The target is a transglycosylase from Bacillales, or possibly one domain of it: MKTTCDAGCKKVFTITKFKTKKVKSGIEKTFFRCTHCKYEYVAYYSSAETLKLQKEMRQLHAKMRTGDINNLLKEEALLKAKVKQSMDDARRIAEG

The starting binder is a nanobody, numbered sequentially rather than by an antibody scheme: QVQLVESGGGSVQAGGSLRLSCAASGSIFFINDMGWYRQAPGKQRELVAAITDGGTTDYADFVKGRFTISRDNAKNTVYLQMNSLKPEDTAVYYCKAREGGPHRGPLFFNYWGQGTQVTVSS

This is the structural model for those sequences.
């Protein structure tokens, strides 16, 4: 996957892998770096609650691929909001 | 936040053609898949066509040979060329994008457009 290093050197680089590391008790960041200038791009912060909700989202998307999308659209929107809230909560802890 | 803007819908006679476009904008990390779904009155929303960032396509059985999906990754835009349109193709057409990384680690979010009406008269 190619992207531009918008926050750093402005060069195009390839994202090949994400790294995950602990930044505080119970909080991890998932990130990648520009291959040229090493600027760090955080994809998201996560907690135990985030990981639980991510598992639930994957299960929901599997149901949507094989089932009734209309009945699951509202559930997907609600779960997305919960995941985003959990990641924002984790980010605040990591940055606080 | 990703926003999807559809265009190109409208009314056409049976046998005619339309080209749908959908541009993704906003705070975009990486768009993995893009695609088109449709929903006719009283029916479930159903897949029409999908395309990966690498260009691999998937078509519903009912549209093979008539519709072509394509993608411009630099513009985060997906297109649906619809030829040989039939009255049964009348529906609201929805753009979908799946944001996420290339590996199993990152969380994937689905984003949906507001839809564009396609009406095919006999």
């Amino acid at each position: 996957m190619k992207t531009t290093c918008d926050a750093g050197c402005k060069k195009v680089f390839t994202i090949t892998k994400f790294k995950t590391k602990k930044v505080k008790s119970g909080i991890e960041k998932t990130f990648f770096r520009c291959t040229h200038c090493k600027y760090e791009y955080v994809a998201y912060y996560s907690s135990a609650e985030t990981l639980k909700l991510q598992k639930e989202m994957r299960q929901l998307h599997a149901k949507m691929r094989t089932g009734d999308i209309n009945n699951l659209l509202k559930e997907e929107a609600l779960l997305k909001a919960k995941v985003k809230q959990s990641m924002d909560d984790a980010r605040r802890i990591a940055e606080g | 936040q990703v926003q999807l803007v559809e265009s190109g819908g409208g009314s056409v006679q049976a046998g005619g053609s339309l080209r749908l476009s959908c541009a993704a904008s906003g705070s975009i990390f990486f768009i993995n898949d893009m695609g088109w779904y449709r929903q006719a009155p009283g029916k479930q929303r159903e897949l029409v066509a999908a395309i990966t960032d690498g260009g691999t396509t998937d078509y519903a059985d009912f549209v093979k040979g008539r519709f072509t999906i394509s993608r411009d990754n630099a513009k985060n835009t997906v297109y649906l060329q619809m030829n040989s349109l039939k009255p049964e193709d009348t529906a609201v057409y929805y753009c979908k994008a799946r944001e996420g990384g290339p590996h199993r680690g990152p969380l994937f979010f689905n984003y949906w457009g507001q839809g564009t009406q396609v009406t095919v008269s006999s």

The site spans target strands and helices. The nanobody's first binding loop, CDR1, lies near target Phe18, Phe32 and Ala43. Its long CDR3 loop runs from target Tyr44 across a helical face bearing Gln54, His61, Glu76 and Lys80, while its framework meets target Ile69 and Leu73. All structures and outcomes here are computed, with each swap judged by how a model rates the predicted interface.

## Phe30Leu, Pro106Gly, Phe109Pro and Tyr111Trp

What happens when three aromatics and a proline change together? Phe30 rests on target Met1, Pro106 on target Tyr44, and Phe109 on target Lys80, Val83, Lys84 and Met87; Tyr111 grazes both lysines.

The variant is less likely to bind, by the model, which cannot place it confidently. Moving a proline may reshape CDR3, but no swap is isolated.

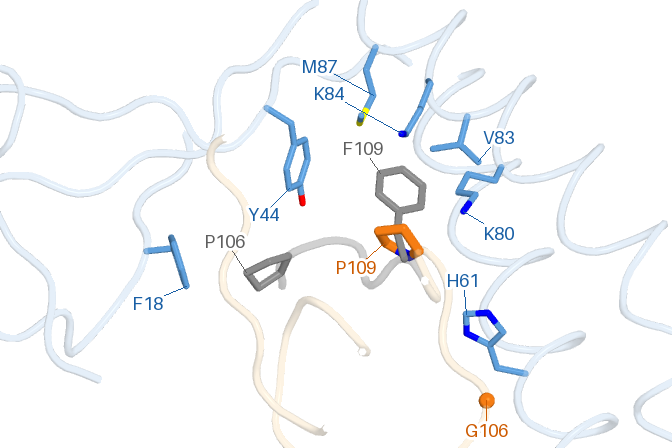
Phe109Pro and Pro106Gly, laid onto the earlier pose near target Tyr44, Lys80 and Val83, with old side chains gray, new ones orange and target residues blue. The close-ups each come from a single predicted structure, whose polar contacts are dashed; some don't hold up in repeat predictions, and the text doesn't count them.

## His103Trp and Tyr111Glu

Can CDR3 use a bigger ring and an acid? His103 has no steady target contact, and Tyr111 only brushes target Lys80 and Lys84.

The calculation disfavors the pair and yields no reliable pose. Glutamate beside lysines sounds attractive, but exposed charge pairs often gain little over contact with water.

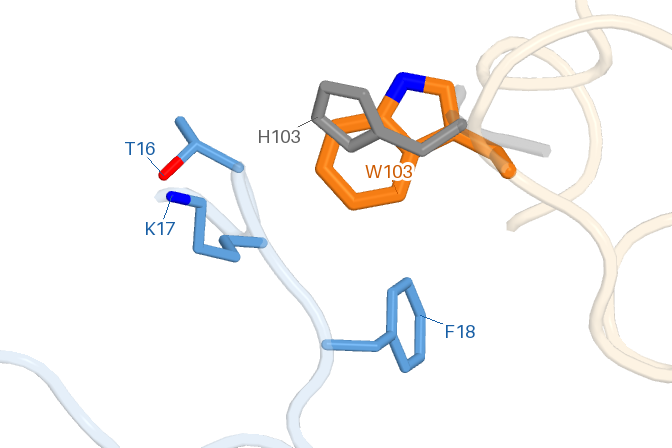
His103Trp beside target Thr16, Lys17 and Phe18.

## Leu107Met and Tyr111Gly

How about more flexibility in CDR3? Leu107 sits against target Gln54 and Val83, with Tyr111 at the edge of the target lysines.

By the model, binding becomes less likely, and the pose is uncertain. Methionine stays hydrophobic, while glycine removes an entire side chain and may be the more disruptive swap.

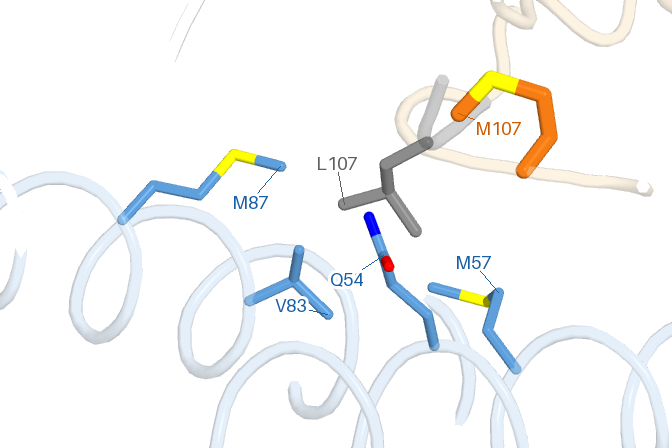
Leu107Met near target Gln54, Met57, Val83 and Met87.

## Phe30Val, Gly105Trp, Pro106Val and Asn110Asp

Is there room for bulk and a negative charge? Phe30 touches target Met1, Pro106 meets target Tyr44, and Gly105 skims target Tyr44 and Gln54. Asn110 hydrogen-bonds to target His61 and Glu76 and, through a backbone contact, Lys80.

This set is disfavored by the calculation, with no trustworthy pose. Aspartate lacks asparagine's side-chain hydrogen-bond donor and could repel target Glu76, though the other swaps may contribute.

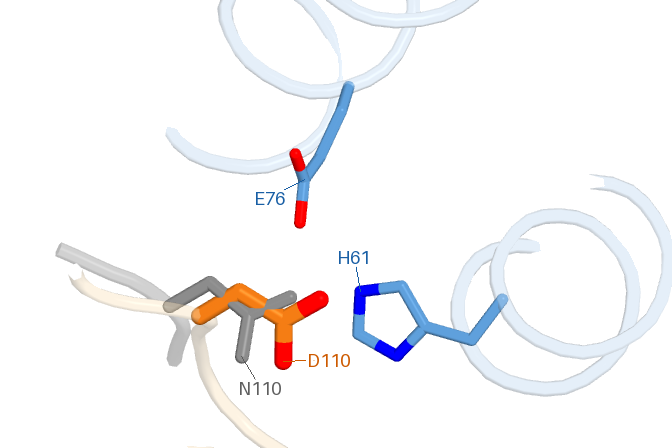
Asn110Asp beside target His61 and Glu76.

## Gly101Ala, Leu107Tyr, Phe109Pro and Tyr111Leu

Can CDR3's rings be redistributed? Gly101 grazes target Phe18, and Leu107 meets target Gln54 and Val83. Phe109 covers the target helix from Lys80 to Met87, whose lysines Tyr111 brushes.

The model finds this variant less likely to bind and settles on no pose. Proline might distort the loop, but the swaps cannot be separated.

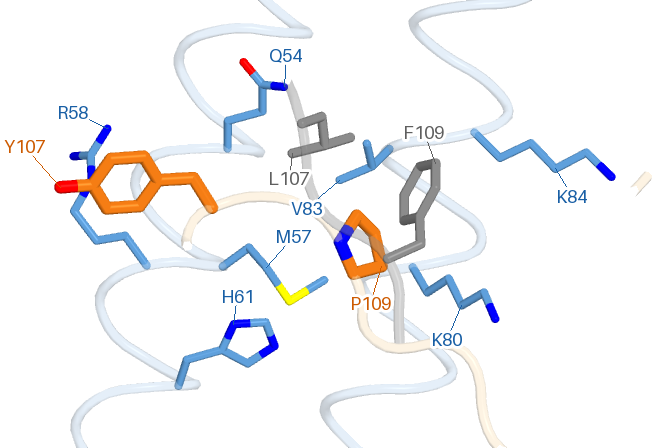
Phe109Pro and Leu107Tyr near target Gln54, Lys80 and Val83.

## Phe30Leu and Phe108Leu

Will leucine serve in place of two phenylalanines? Phe30 in CDR1 leans on target Met1, while Phe108 in CDR3 scarcely reaches target Met57 and His61.

The calculation favors this variant, and it becomes the working design. Leu30 has no steady contact and Leu108 stays peripheral, but binder Ile28 now nestles against target Ile15, Phe32 and Ala43. Binder Phe29 loses target Phe32, and Phe109 loses target Met87. The benefit may come indirectly, from CDR1 resettling on the hydrophobic strands.

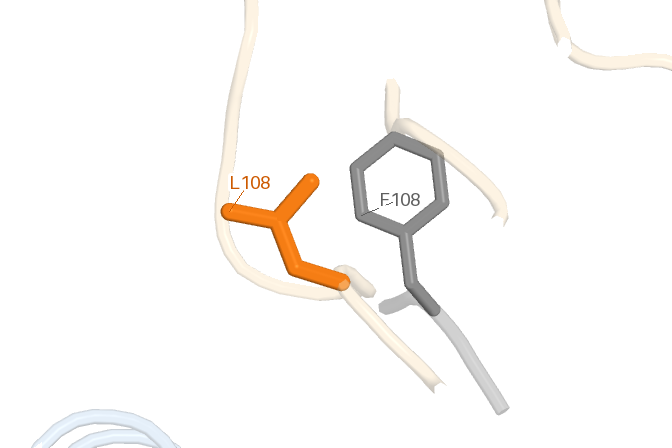
Phe108Leu, with no target residue close enough to draw.

## Arg98Thr

Does a residue without steady target contact matter? Arg98, at the base of CDR3, is one.

Binding is less likely with threonine, by the model. Thr98 makes no steady contact either, yet binder Ile28 slips off target Ile15, and binder Pro102 off target Thr30 and Tyr44. Arginine may help position the loops in this sequence.

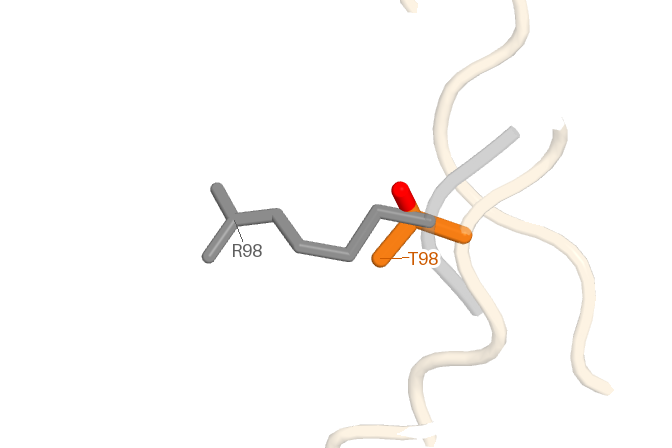
Arg98Thr, with no target residue within drawing range.

## Tyr111Gln

What does Tyr111 contribute by itself? It barely reaches target Lys80 and Lys84, and glutamine offers a polar group without the ring.

The calculation strongly disfavors the swap and produces no confident pose. Such light contacts do not explain the loss, so the ring may also support CDR3's shape. Losing it could have contributed to the earlier results with Tyr111 replaced.

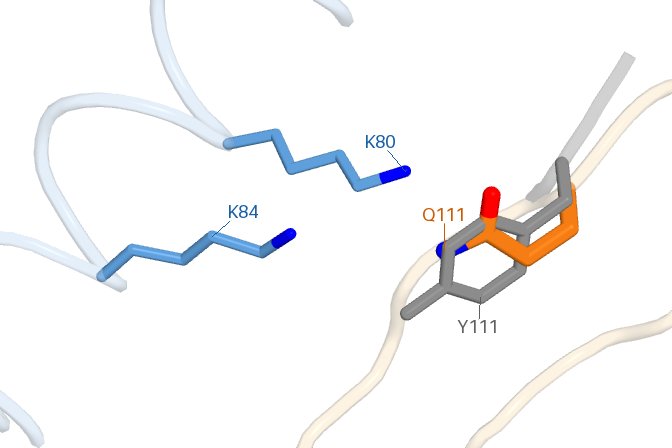
Tyr111Gln beside target Lys80 and Lys84.

## Pro106Ser

How does a less constrained residue fare in mid-CDR3? In the working design, Pro106 lies against target Gln54 and shares a backbone hydrogen bond with it.

By the model, the variant is more likely to bind, so Ser106 is carried forward. It has no steady target contact. Binder Leu107 shifts from target Tyr44 and Met87 to His61, and binder His103 loses a hydrogen bond to target Phe18's backbone. The contacts offer no clear explanation; removing proline's ring may let the loop relax.

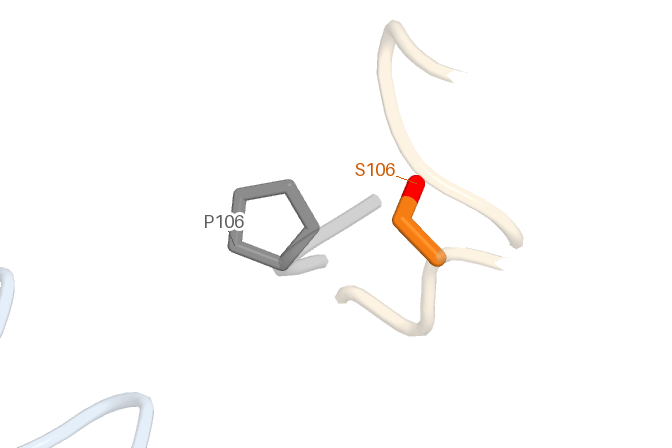
Pro106Ser, with the previous binder laid onto the variant's pose and no target residue close enough to draw.

## Leu30Ser, His103Gly, Ser106Pro and Leu108Ala

Can loosely engaged positions shrink while proline returns? Leu30, His103 and Ser106 lack steady contacts, and Leu108 skims target Tyr44, Gln54, Met57 and Met87.

The combination is disfavored by the calculation. Pro106 and Ala108 barely reach the target, while binder Pro102 loses target Thr30 and binder Leu107 loses target His61. Proline's return may undo the previous gain, though it does not come alone.

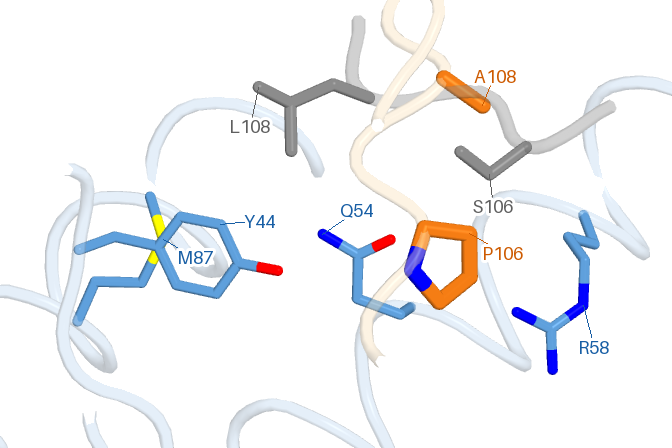
Leu108Ala and Ser106Pro near target Tyr44, Gln54, Arg58 and Met87.

## Phe29Met, Pro102Leu, Leu107Gly and Tyr111Leu

What if packing changes in both loops? Phe29 touches target Phe18 and Tyr44, Pro102 target Phe18 and Thr30, and Leu107 target His61. Tyr111 still brushes the target lysines.

This variant is much less likely to bind, by the model, and has no dependable pose. Losing Tyr111 might be enough, so little can be inferred about the other positions.

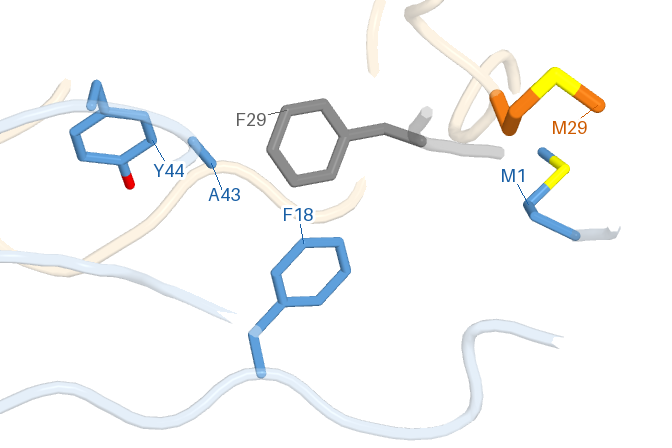
Phe29Met, laid onto the earlier pose near target Met1, Phe18, Ala43 and Tyr44.

## Arg98Thr, Gly100Ser, Gly101Ile and Phe109Leu

What comes of remodelling the start of CDR3 and trimming Phe109? Arg98, Gly100 and Gly101 have no steady target contact, while Phe109 rests on target Lys80, Val83 and Lys84.

The calculation strongly favors this variant, and all four swaps join the working design. Ile101 packs against target Tyr44 and Met87, while Leu109 keeps only Lys80. Binder Pro102 gains a backbone hydrogen bond to target Tyr44, and binder His103 settles against that ring. Thr98 and Ser100 make no steady contact.

Isoleucine plausibly fills a hydrophobic gap, and replacing glycines may steady the loop, but the credit is shared. Arg98Thr was disfavored alone, so here it is either suited to its new neighbors or outweighed by them.

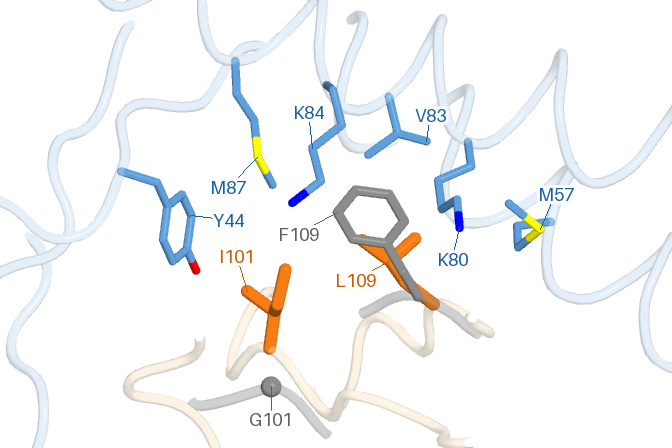
Phe109Leu and Gly101Ile near target Tyr44, Lys80, Val83 and Met87.

## His103Phe, Ser106Gly, Leu107Ile and Leu108Asp

How particular is the middle of CDR3? His103 now packs on target Tyr44, Thr50 and Leu51 and hydrogen-bonds to Gln54. Ser106 has backbone hydrogen bonds with target Gln54 and Arg58, Leu107 touches target Gln54 and Val83, and Leu108 grazes target Met57 and His61.

The calculation sees little difference, and the working design stays. Phe103 occupies the same patch, Gly106 keeps the backbone bonds, Ile107 has the same partners and Asp108 remains peripheral. Preserving ring shape and backbone geometry seems sufficient here.

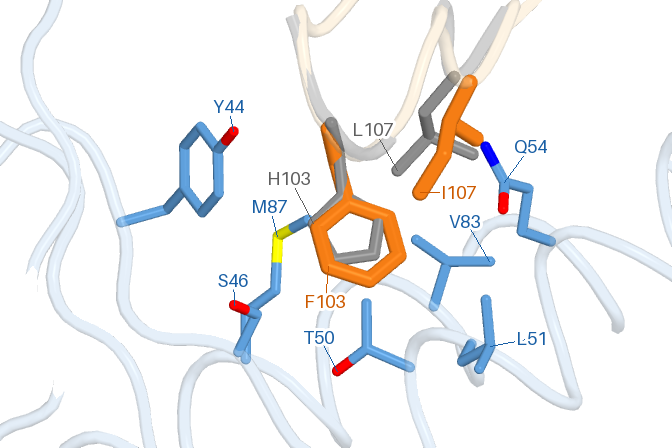
His103Phe and Leu107Ile near target Tyr44, Thr50, Leu51, Gln54 and Val83.

## Tyr111Leu

Can a plain hydrophobic side chain replace Tyr111? The tyrosine now lies against target Lys80 and hydrogen-bonds to Lys84.

Binding is far less likely, by the model, and no confident pose emerges. Leucine lacks both the flat ring and the hydroxyl. Since polar glutamine also fared badly, the position probably needs tyrosine's combination of shape and polarity.

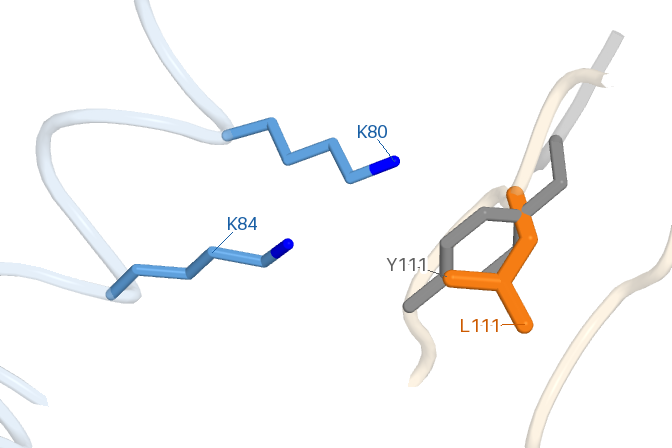
Tyr111Leu beside target Lys80 and Lys84.

## His103Thr and Ser106Asn

Can other polar residues fill these roles? His103 sits among target Tyr44, Thr50, Leu51 and Gln54, while Ser106 makes backbone bonds with target Gln54 and Arg58.

The pair is heavily disfavored by the calculation. Thr103 keeps a hydrogen bond to target Gln54 but loses the packing, and Asn106 bonds only to target Arg58. Binder Ile28 also leaves its patch on the strands. Given the earlier phenylalanine, a ring at 103 may matter more than polarity, although Asn106 could share the blame.

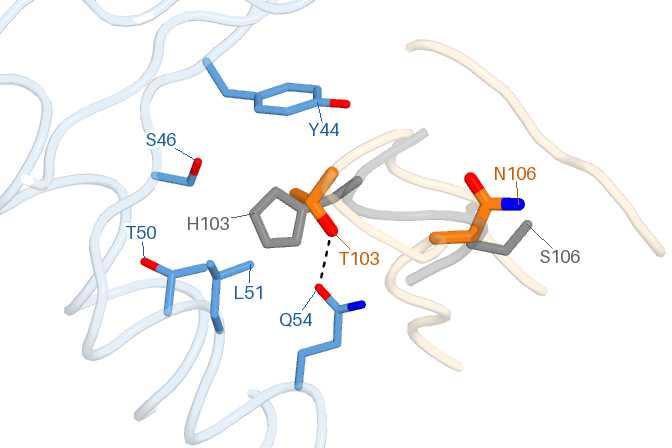
His103Thr and Ser106Asn near target Tyr44, Thr50, Leu51 and Gln54.

## Thr56Ser, His103Pro, Ser106Pro and Leu109Phe

What do added prolines and a restored phenylalanine do? Thr56, in CDR2, has no steady contact. His103 packs around target Tyr44, Ser106 bonds to target Gln54 and Arg58, and Leu109 touches target Lys80.

The model rates this variant much less likely to bind. Phe109 regains target Val83 and Lys84, but both prolines barely reach the target, and binder Arg104 loses target Leu51 and Arg58. Proline restricts the backbone and cannot donate a hydrogen bond, which probably upsets this stretch.

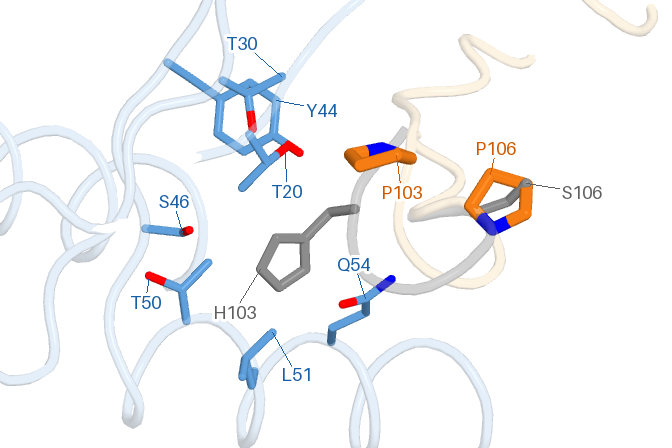
His103Pro and Ser106Pro near target Tyr44, Thr50, Leu51 and Gln54.

## Arg104Glu and Tyr111Gly

What follows from reversing a charge and removing a ring? Arg104 forms a salt bridge with target Glu28, packs on Leu51 and has a backbone bond with Arg58. Tyr111 engages target Lys80 and Lys84.

The calculation strongly disfavors the variant, leaving its pose unresolved. Glu104 could repel target Glu28, but losing Tyr111 may account for the result by itself.

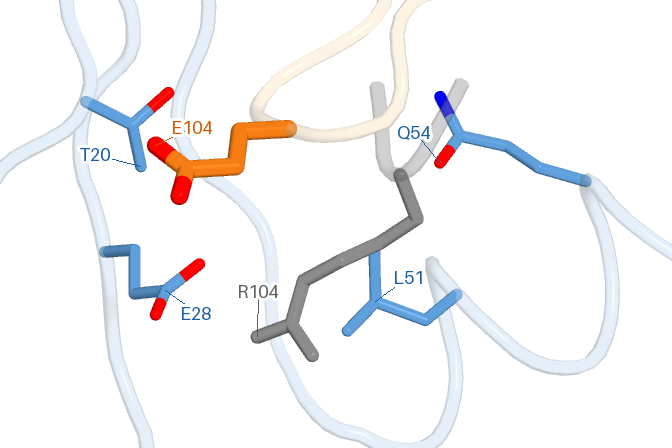
Arg104Glu near target Thr20, Glu28, Leu51 and Gln54.

## What this target wants

The best design carries Phe30Leu, Arg98Thr, Gly100Ser, Gly101Ile, Pro106Ser, Phe108Leu and Phe109Leu. By the model, it is far more likely to bind than the start, with a confidently predicted interface.

Its sequence is: QVQLVESGGGSVQAGGSLRLSCAASGSIFLINDMGWYRQAPGKQRELVAAITDGGTTDYADFVKGRFTISRDNAKNTVYLQMNSLKPEDTAVYYCKATESIPHRGSLLLNYWGQGTQVTVSS

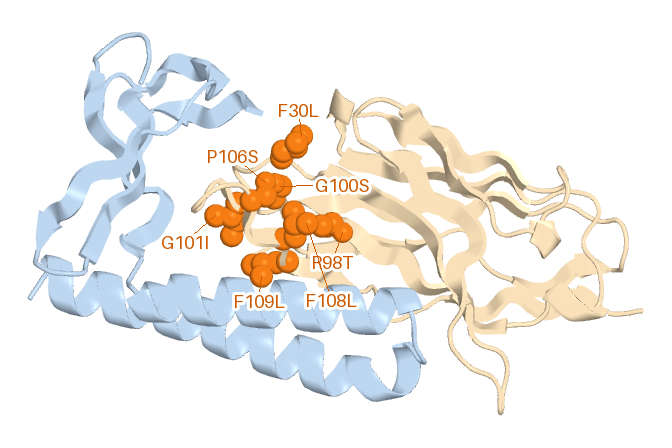
The final complex, with the target pale blue, the binder pale orange and side chains that differ from the start as orange spheres.

The predictions favor hydrophobic cover for the target's strands, supplied by binder Ile28 and Phe29, with Ile101 bridging target Tyr44 and Met87. They appear to favor a flat ring at binder position 103, a small residue at 106 that permits backbone bonds to target Gln54 and Arg58, and a branched hydrophobe at 107 against target Val83.

The best-supported preference is Tyr111 beside target Lys80 and Lys84, since every variant replacing it loses a confident pose. Binder Arg104 pairs with target Glu28, and Asn110 with target His61 and Glu76, though neither is tested alone. Framework Tyr37 and Trp112, never varied, cover target Ile69.

The calculations argue against replacing Tyr111 and, more tentatively, against proline at binder positions 103, 106 or 109 and acids facing target Glu28 or Glu76.